# Side-chain recognition between a minibinder and FliS

The target was the flagellar protein FliS from a Marinimicrobia bacterium, a member of a family of flagellin export chaperones.

Target sequence: MWNNYMQRESEKTNPYLVQKILTASSEQLVAYIYDAAIISCARKEKVKASQAVQELINSLNFDSDKNIAVKFFQLYHYILDQINSENFNRARELLNELRETWNKAMKIT

Its binding site was mostly helical, with hydrophobic side chains bordered by charged ones. A 63-residue minibinder met this surface mainly through a loop and its second and third helices.

Starting binder: MKKLEFTKEEKELIEKYGINFPFGDDSEMEEIEKKLSGEEKKIYDKVMDKMWDFNIEYLKAMQ

In silico complex, binder last:
């Protein structure tokens, strides 16, 4: 029900853009959160960048592939520290590298 | 959860510059920002905030 209301209202304003989010797989949605974090860092928006990285941390599944999840967890916390220190260029660089790694591993084009 | 709604001016800006969501390429964003007038920058900032909020709130709802 929510999806129908949001899809209809958003399609009136920018249907292609909203459709990409509403139809995204879980893996694609993580890729989109990388984008949100990267943009927030580029705009020097500390609170939003931190929120986006926290959602990346929340998306980790330690049950299915613990070794990979631990490595991402450590990297995301380092990035969060960089954002909190206002080292936005370093955070942005690392997020771009992780996004590329994620896209390749999940075969996202 | 907030609706994703754009005013007429916001829709026109999105179409004019081909603003993508998810934001995709921060280099493309920076190039768009260089072209914005002062008035367009105000509208752009609102568009970016709305798109960001929608993306994050949707992720939270899907978890």
């Amino acid at each position: 029900m929510w999806n129908n209301y949001m899809q209809r209202e958003s399609e009136k304003t920018n249907p292609y853009l909203v459709q990409k989010i509403l139809t995204a797989s879980s893996e694609q949605l993580v890729a989109y959160i990388y984008d949100a974090a990267i943009i927030s860092c580029a705009r020097k928006e500390k609170v939003k960048a931190s929120q986006a990285v926290q959602e990346l941390i929340n998306s980790l599944n330690f049950d299915s592939d613990k070794n990979i999840a631990v490595k991402f967890f450590q990297l995301y916390h380092y990035i969060l520290d960089q954002i909190n220190s206002e080292n936005f260029n370093r955070a942005r660089e690392l997020l771009n590298e992780l996004r590329e790694t994620w896209n390749k591993a999940m075969k996202i084009t | 959860m907030k609706k994703l709604e754009f005013t007429k001016e916001e829709k026109e800006l999105i179409e004019k510059y081909g603003i993508n969501f998810p934001f995709g390429d921060d280099s493309e964003m920076e190039e768009i920002e260089k072209k914005l007038s002062g008035e367009e920058k105000k509208i752009y900032d609102k568009v970016m905030d709305k798109m960001w909020d929608f993306n994050i709130e949707y992720l939270k709802a899907m978890q």

All structures and binding outcomes here came from computational prediction, and none was measured experimentally. Each variant was built on, and compared with, the current lead, the best design up to that point.

## 1. K11E

The K11E change, in the binder's first helix, left predicted affinity essentially unchanged and was not adopted. Lys11 had rested against target Thr13, whereas glutamate found no steady partner. That contact appeared to contribute little.

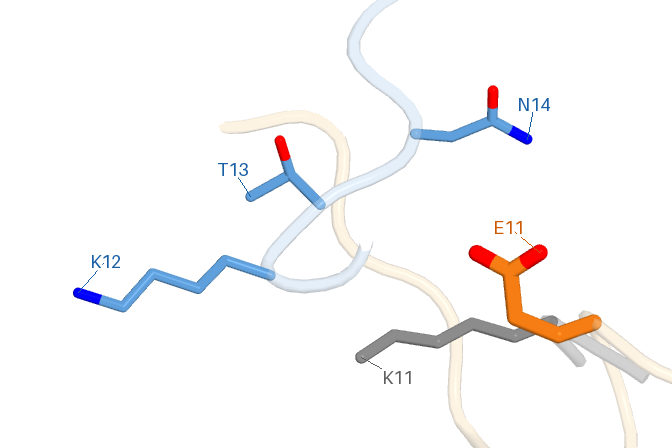
K11E near target Lys12, Thr13 and Asn14, with the old side chain gray, the new one orange and target residues blue. The close-ups each come from a single predicted structure, whose polar contacts are dashed; a bond that most other predictions lack is treated as absent in the text.

## 2. F23T

With F23T in the loop, predicted affinity fell sharply. Phe23 had covered target Ala36 and Ile39, and the threonine variant yielded no reliable binding pose. Losing that hydrophobic cover may have mattered, but without a dependable structure the cause remained uncertain.

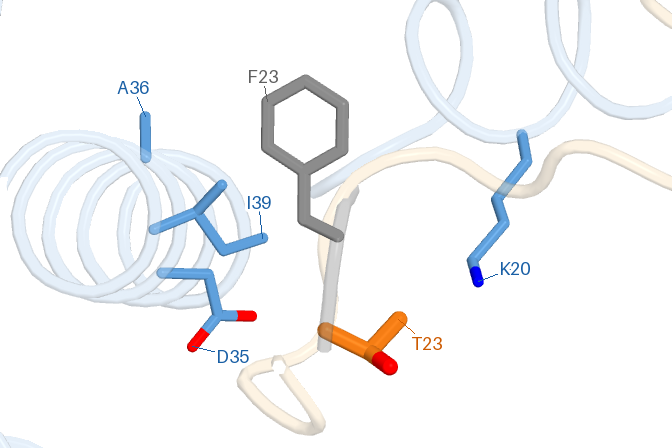
F23T beside target Asp35, Ala36 and Ile39.

## 3. N55Q

N55Q, in the third helix, was predicted to strengthen binding greatly and became the current lead. Glutamine preserved the asparagine's hydrogen bond to the backbone of target Tyr32 and also reached target Ile21. The binder's Phe6, Phe21 and Pro22 gained contacts with target Leu17, Val18 and Ile21, respectively. One extra methylene plausibly let the amide hold its partner while the surrounding surfaces fitted more closely.

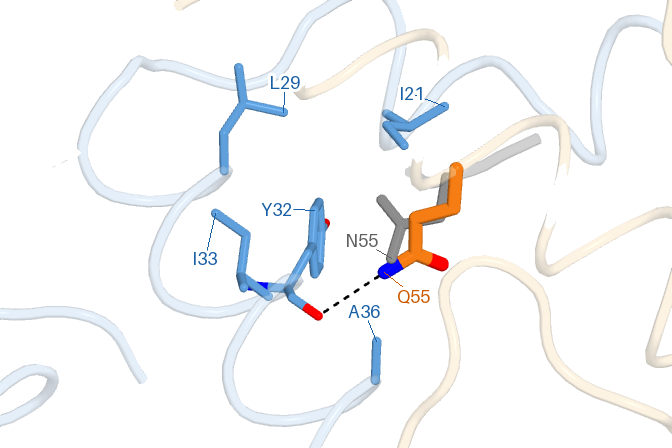
N55Q among target Ile21, Tyr32 and Ile33.

## 4. G24E and K60E

Together, G24E in the loop and K60E in the third helix lowered predicted affinity steeply. Gly24 had only grazed the target, while Glu24 made a backbone hydrogen bond to target Arg99. Glu60 still touched target Glu55, now pairing like charges. The binder's Phe21 lost target Val18 and Ile21, and its Phe23 lost target Ala36. Disturbed loop packing may explain the decline, though neither change was isolated here.

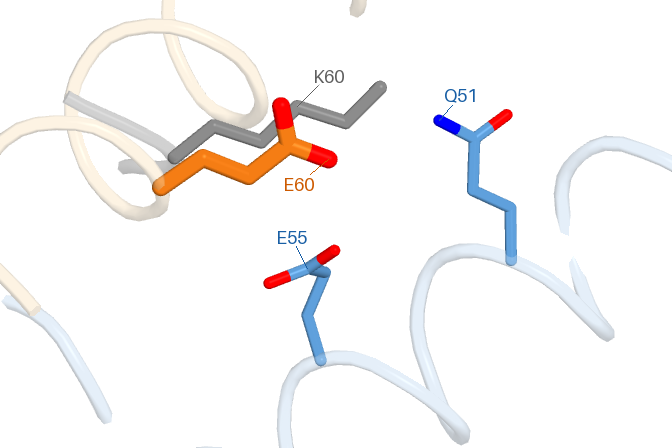
K60E near target Gln51 and Glu55.

## 5. F23P

F23P was predicted to weaken binding. Proline only skimmed target Asp35 and Ile39, giving up the phenylalanine's hold on target Ala36 and Ile39. The binder's Gly24 gained a backbone hydrogen bond to target Arg99, but its Trp52 also lost target Ala36. In this background, the smaller ring apparently left that hydrophobic patch poorly covered.

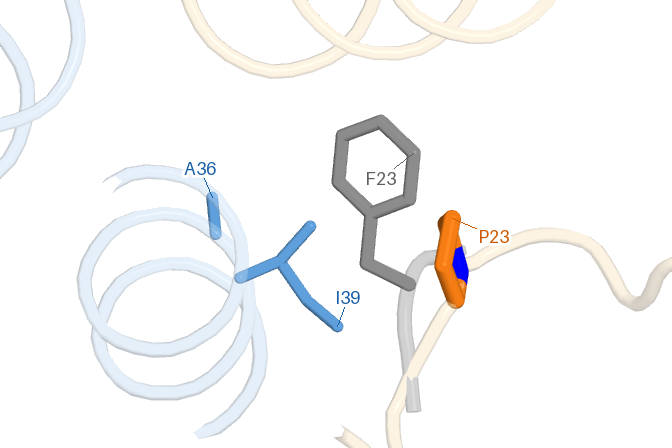
F23P opposite target Ala36 and Ile39.

## 6. D26W and M51E

Predicted affinity dropped markedly when D26W, in the second helix, was combined with M51E, in the third. Tryptophan spread across target Ile38, Ile39, Ala42 and Arg92 but could not replace the aspartate's salt bridge to Arg92. Glu51 pressed a charged side chain against target Leu17, which methionine had hardly reached. Either change could have been costly, and the binder's Phe6 and Phe21 also lost contacts.

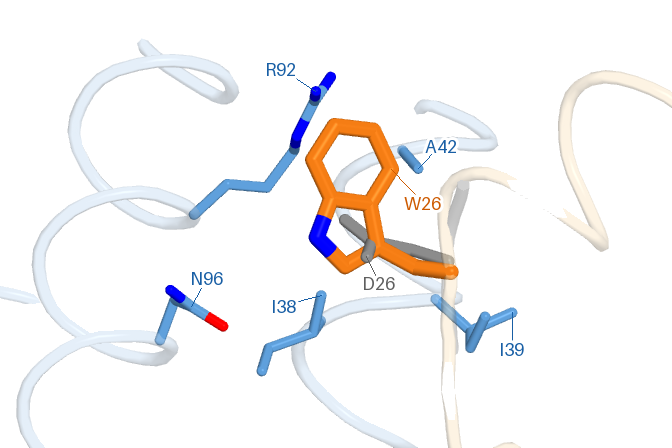
D26W with target Ile38, Ile39, Ala42 and Arg92.

## 7. E30I

E30I, in the second helix, caused a large fall in predicted affinity. Glu30 had formed a second salt bridge to target Arg92, which isoleucine merely brushed. The binder's Asp26 also packed less closely against that arginine, suggesting that the two acids worked together to hold it.

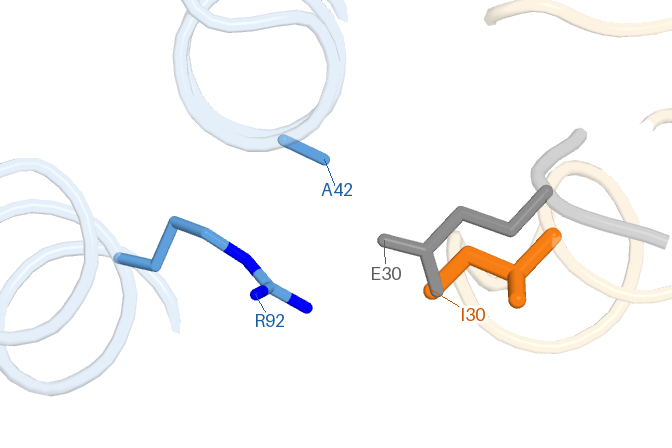
E30I near target Ala42 and Arg92.

## 8. D26V

Predicted affinity fell with D26V. Valine touched target Ala42 but gave up both target Ile38 and the salt bridge to target Arg92, while the binder's Phe21 and Phe23 lost some packing. A small hydrophobic contact seemed a poor substitute for the charge pair.

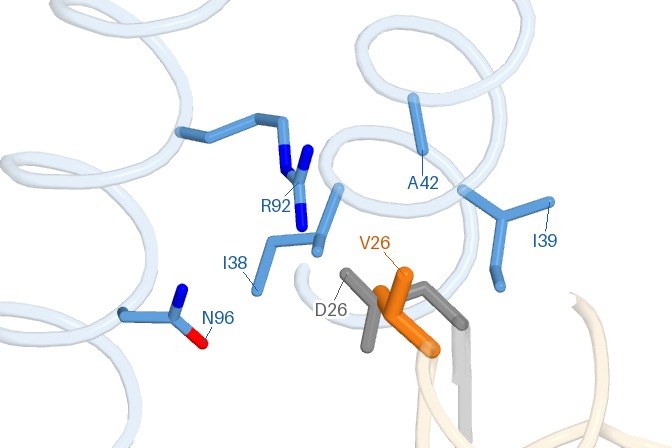
D26V among target Ile38, Ala42 and Arg92.

## 9. F54Y

F54Y, in the third helix, was predicted to weaken binding severely. Tyrosine kept the contact with target Val18 and added target Ile21, but the binder's Phe21 lost both. Its Phe23 gained contacts with target Lys20, Ile21 and Tyr32, indicating a rearranged loop. The added hydroxyl may have been hard to accommodate in this nonpolar cluster.

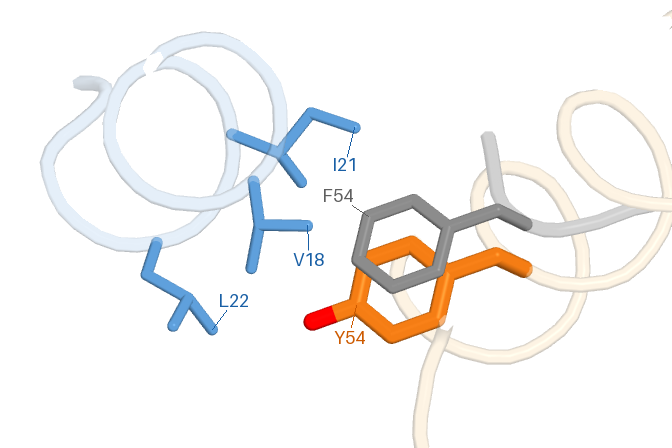
F54Y beside target Val18, Ile21 and Leu22.

## 10. W52F and L59F

Predicted affinity rose with W52F and L59F, both in the third helix, and this variant became the current lead. Phe52 retained target Ala36, Lys48 and Ala52, exchanging Ser40 for Gln51. Phe59 kept the leucine's contacts with target Leu29 and Ile33 and extended to Val30, Glu55 and Ser59. Broader coverage by the helix may have outweighed packing lost at the binder's Phe21 and Phe23, although the individual contributions could not be separated.

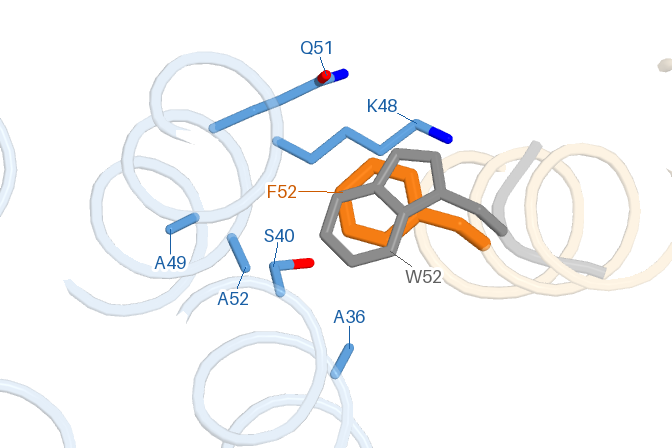
W52F among target Ala36, Ser40, Lys48, Gln51 and Ala52.

## 11. K60E

On its own, K60E was predicted to strengthen binding and was carried forward. Like lysine, glutamate lay against target Glu55, so the local charges did not explain the gain. The binder's Phe21 recovered target Val18 and Ile21, and its Phe23 recovered target Ala36, suggesting an indirect benefit. This cast suspicion on G24E in variant 4, though the background had also changed.

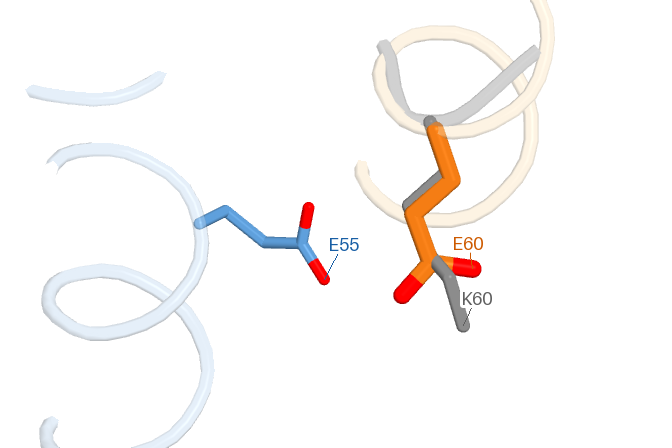
K60E next to target Glu55.

## 12. Q55E and F59D

The pair Q55E and F59D sent predicted affinity far down, and no trustworthy pose emerged. Gln55 had donated a hydrogen bond to the backbone of target Tyr32, which a charged glutamate cannot do. Phe59 had covered target Leu29, Val30 and Ile33, an unwelcoming surface for aspartate. Either mismatch might have been responsible.

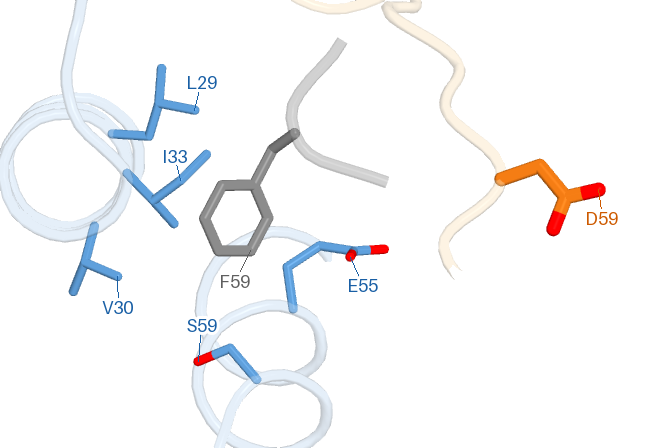
F59D near target Leu29, Val30 and Ile33, with the variant laid onto the earlier design's pose.

## 13. P22L

P22L, in the loop, greatly reduced predicted affinity. Leucine kept the proline's contacts with target Lys20 and Tyr32 but lost target Ile21. The binder shifted, and its Phe21 and Phe23 shed contacts as well. Proline's backbone constraint may have been positioning both neighbours.

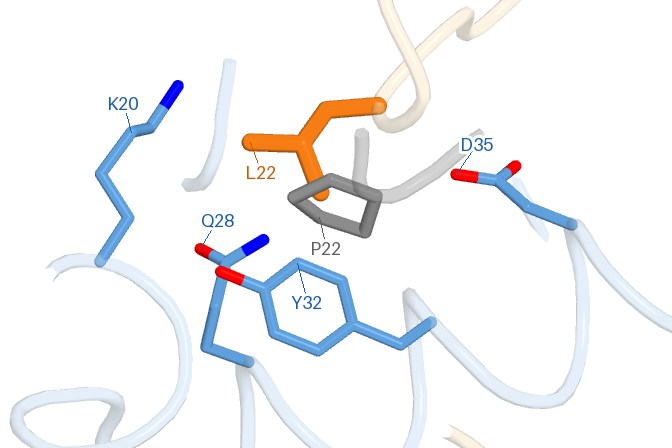
P22L near target Lys20 and Tyr32, with the old binder laid onto the new pose.

## 14. E30D

E30D was predicted to weaken binding. Aspartate preserved the charge but lost the salt bridge to target Arg92 and made no stable target contact. Being one methylene shorter, it probably could not span the gap. With E30I, this suggested a need for both charge and reach.

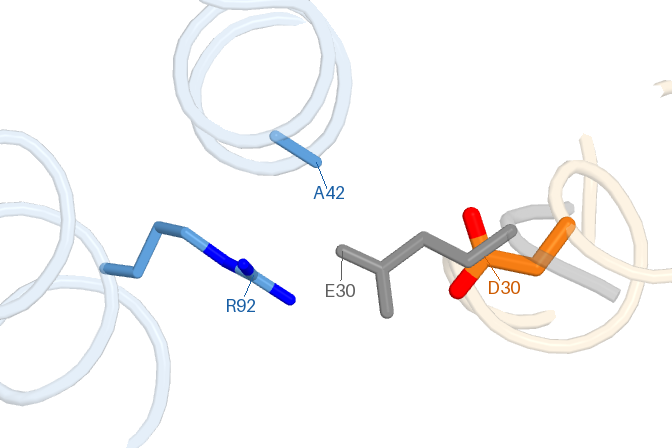
E30D opposite target Ala42 and Arg92.

## 15. P22I

A steep fall in predicted affinity followed P22I. Isoleucine met target Leu17 instead of Lys20, Ile21 and Tyr32, and the binder again moved. Neither aliphatic replacement reproduced the proline's fit, so ring shape and rigidity seemed more important than hydrophobicity alone.

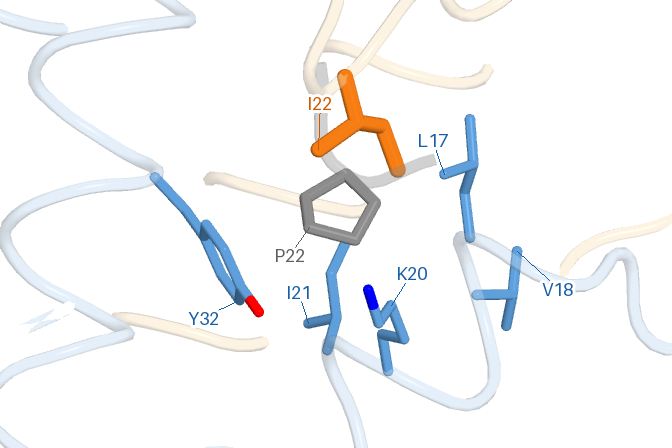
P22I among target Leu17, Lys20, Ile21 and Tyr32.

## 16. F23P

Introduced into the current lead, F23P raised predicted affinity and was retained. As in variant 5, proline made only glancing contact with target Asp35 and Ile39. This time, however, the binder's Asp26 gained target Ile39 and its Glu30 gained target Ala42, suggesting a closer approach by the second helix. The leads differed by W52F, L59F and K60E, so the reversal appeared to depend on one or more of those changes.

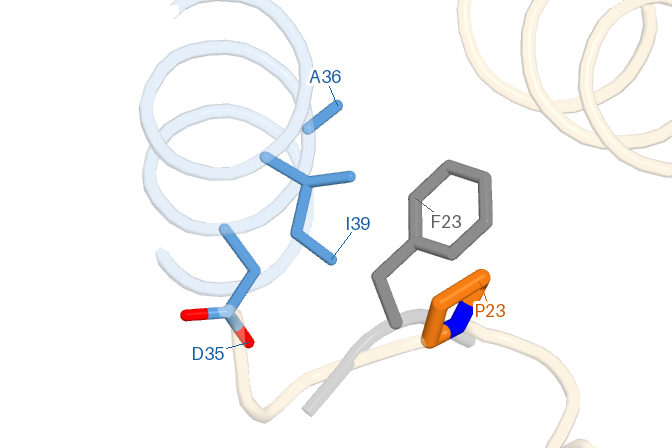
F23P beside target Asp35, Ala36 and Ile39.

## 17. F21M

F21M, in the loop, made no appreciable difference to predicted affinity and was not kept. Phe21 had lain against target Leu17, Val18 and Ile21, whereas methionine only grazed Leu17 and Lys20. The binder's Met51 picked up target Val18, perhaps compensating. The result cautioned against explaining earlier outcomes by Phe21 contacts alone.

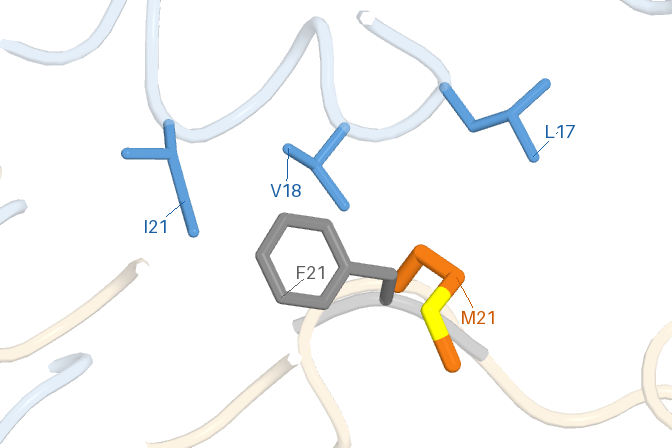
F21M near target Leu17, Val18 and Ile21.

## 18. D26Y

D26Y lowered predicted affinity. Tyrosine lay along target Ile39, Ala42 and Arg43, away from Ile38 and Arg92. The salt bridges from binder positions 26 and 30 to target Arg92 both disappeared, and aromatic packing apparently could not repay their loss.

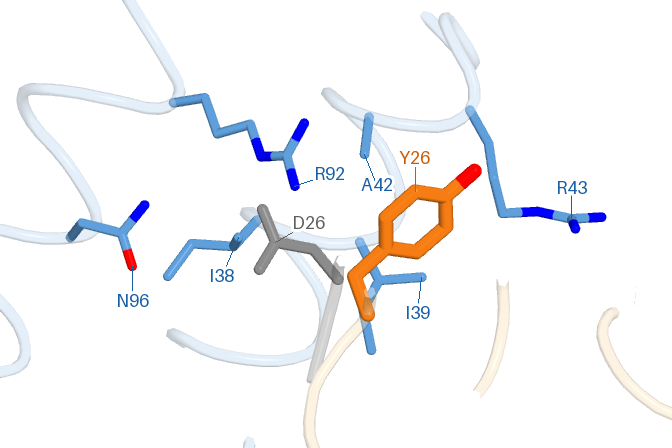
D26Y with target Ile39, Ala42, Arg43 and Arg92.

## 19. D26K and Q55F

Combining D26K with Q55F was predicted to weaken binding substantially. Lys26 replaced the salt bridge with a positive charge beside target Arg92. Phe55 contacted target Ile21, Tyr32, Ile33 and Ala36 but gave up the hydrogen bond to the Tyr32 backbone. Both changes removed a polar partnership, and either could have driven the decline.

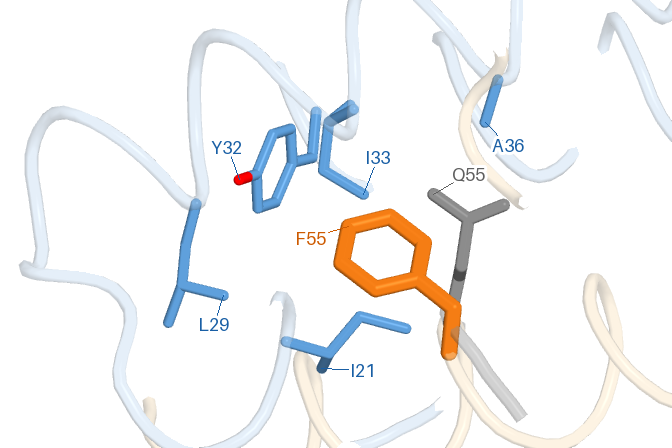
Q55F among target Ile21, Tyr32, Ile33 and Ala36.

## What the predictions favored

Variant 16 was the best design, carrying F23P, W52F, N55Q, L59F and K60E. Its interface was modelled with confidence, and its predicted affinity far exceeded that of the starting binder.

Final binder: MKKLEFTKEEKELIEKYGINFPPGDDSEMEEIEKKLSGEEKKIYDKVMDKMFDFQIEYFEAMQ

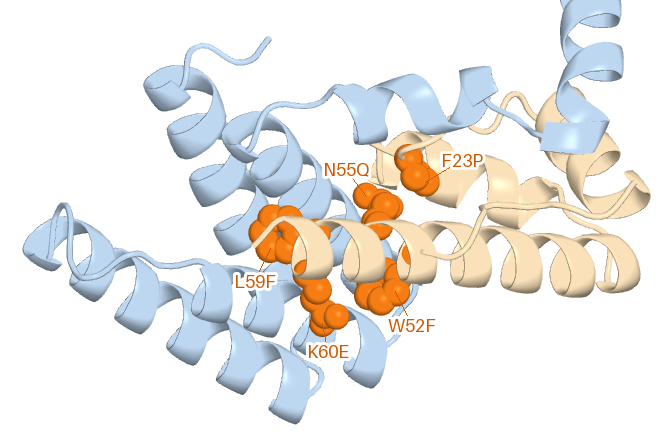
The final complex, with the target pale blue, the binder pale orange and side chains that differ from the start as orange spheres.

The predictions favored two acids facing target Arg92: Asp26 and the longer Glu30. They also favored Gln55, hydrogen-bonded to the backbone of target Tyr32. Further salt bridges, from binder Glu33 and Asp45 to target Arg43 and from binder Asp49 to target Lys48, were present but never varied.

The preferred nonpolar surface placed Pro22 against target Lys20, Ile21 and Tyr32, and Phe54 against target Val18 and Ile21. Phe52 over target Ala36 and Ala52, and Phe59 over target Leu29, Val30 and Ile33, were supported as a pair. Binder positions 11 and 21 each tolerated a substitution, while the benefits of Pro23 and Glu60 emerged only in later backgrounds.

The predictions argued against trading the acids at binder positions 26 and 30 for hydrophobic bulk, shortening Glu30, replacing Pro22 with a branched side chain, placing threonine at 23 or adding a hydroxyl at 54. Extra contacts were generally not favored when they cost a salt bridge or disturbed the loop's fit.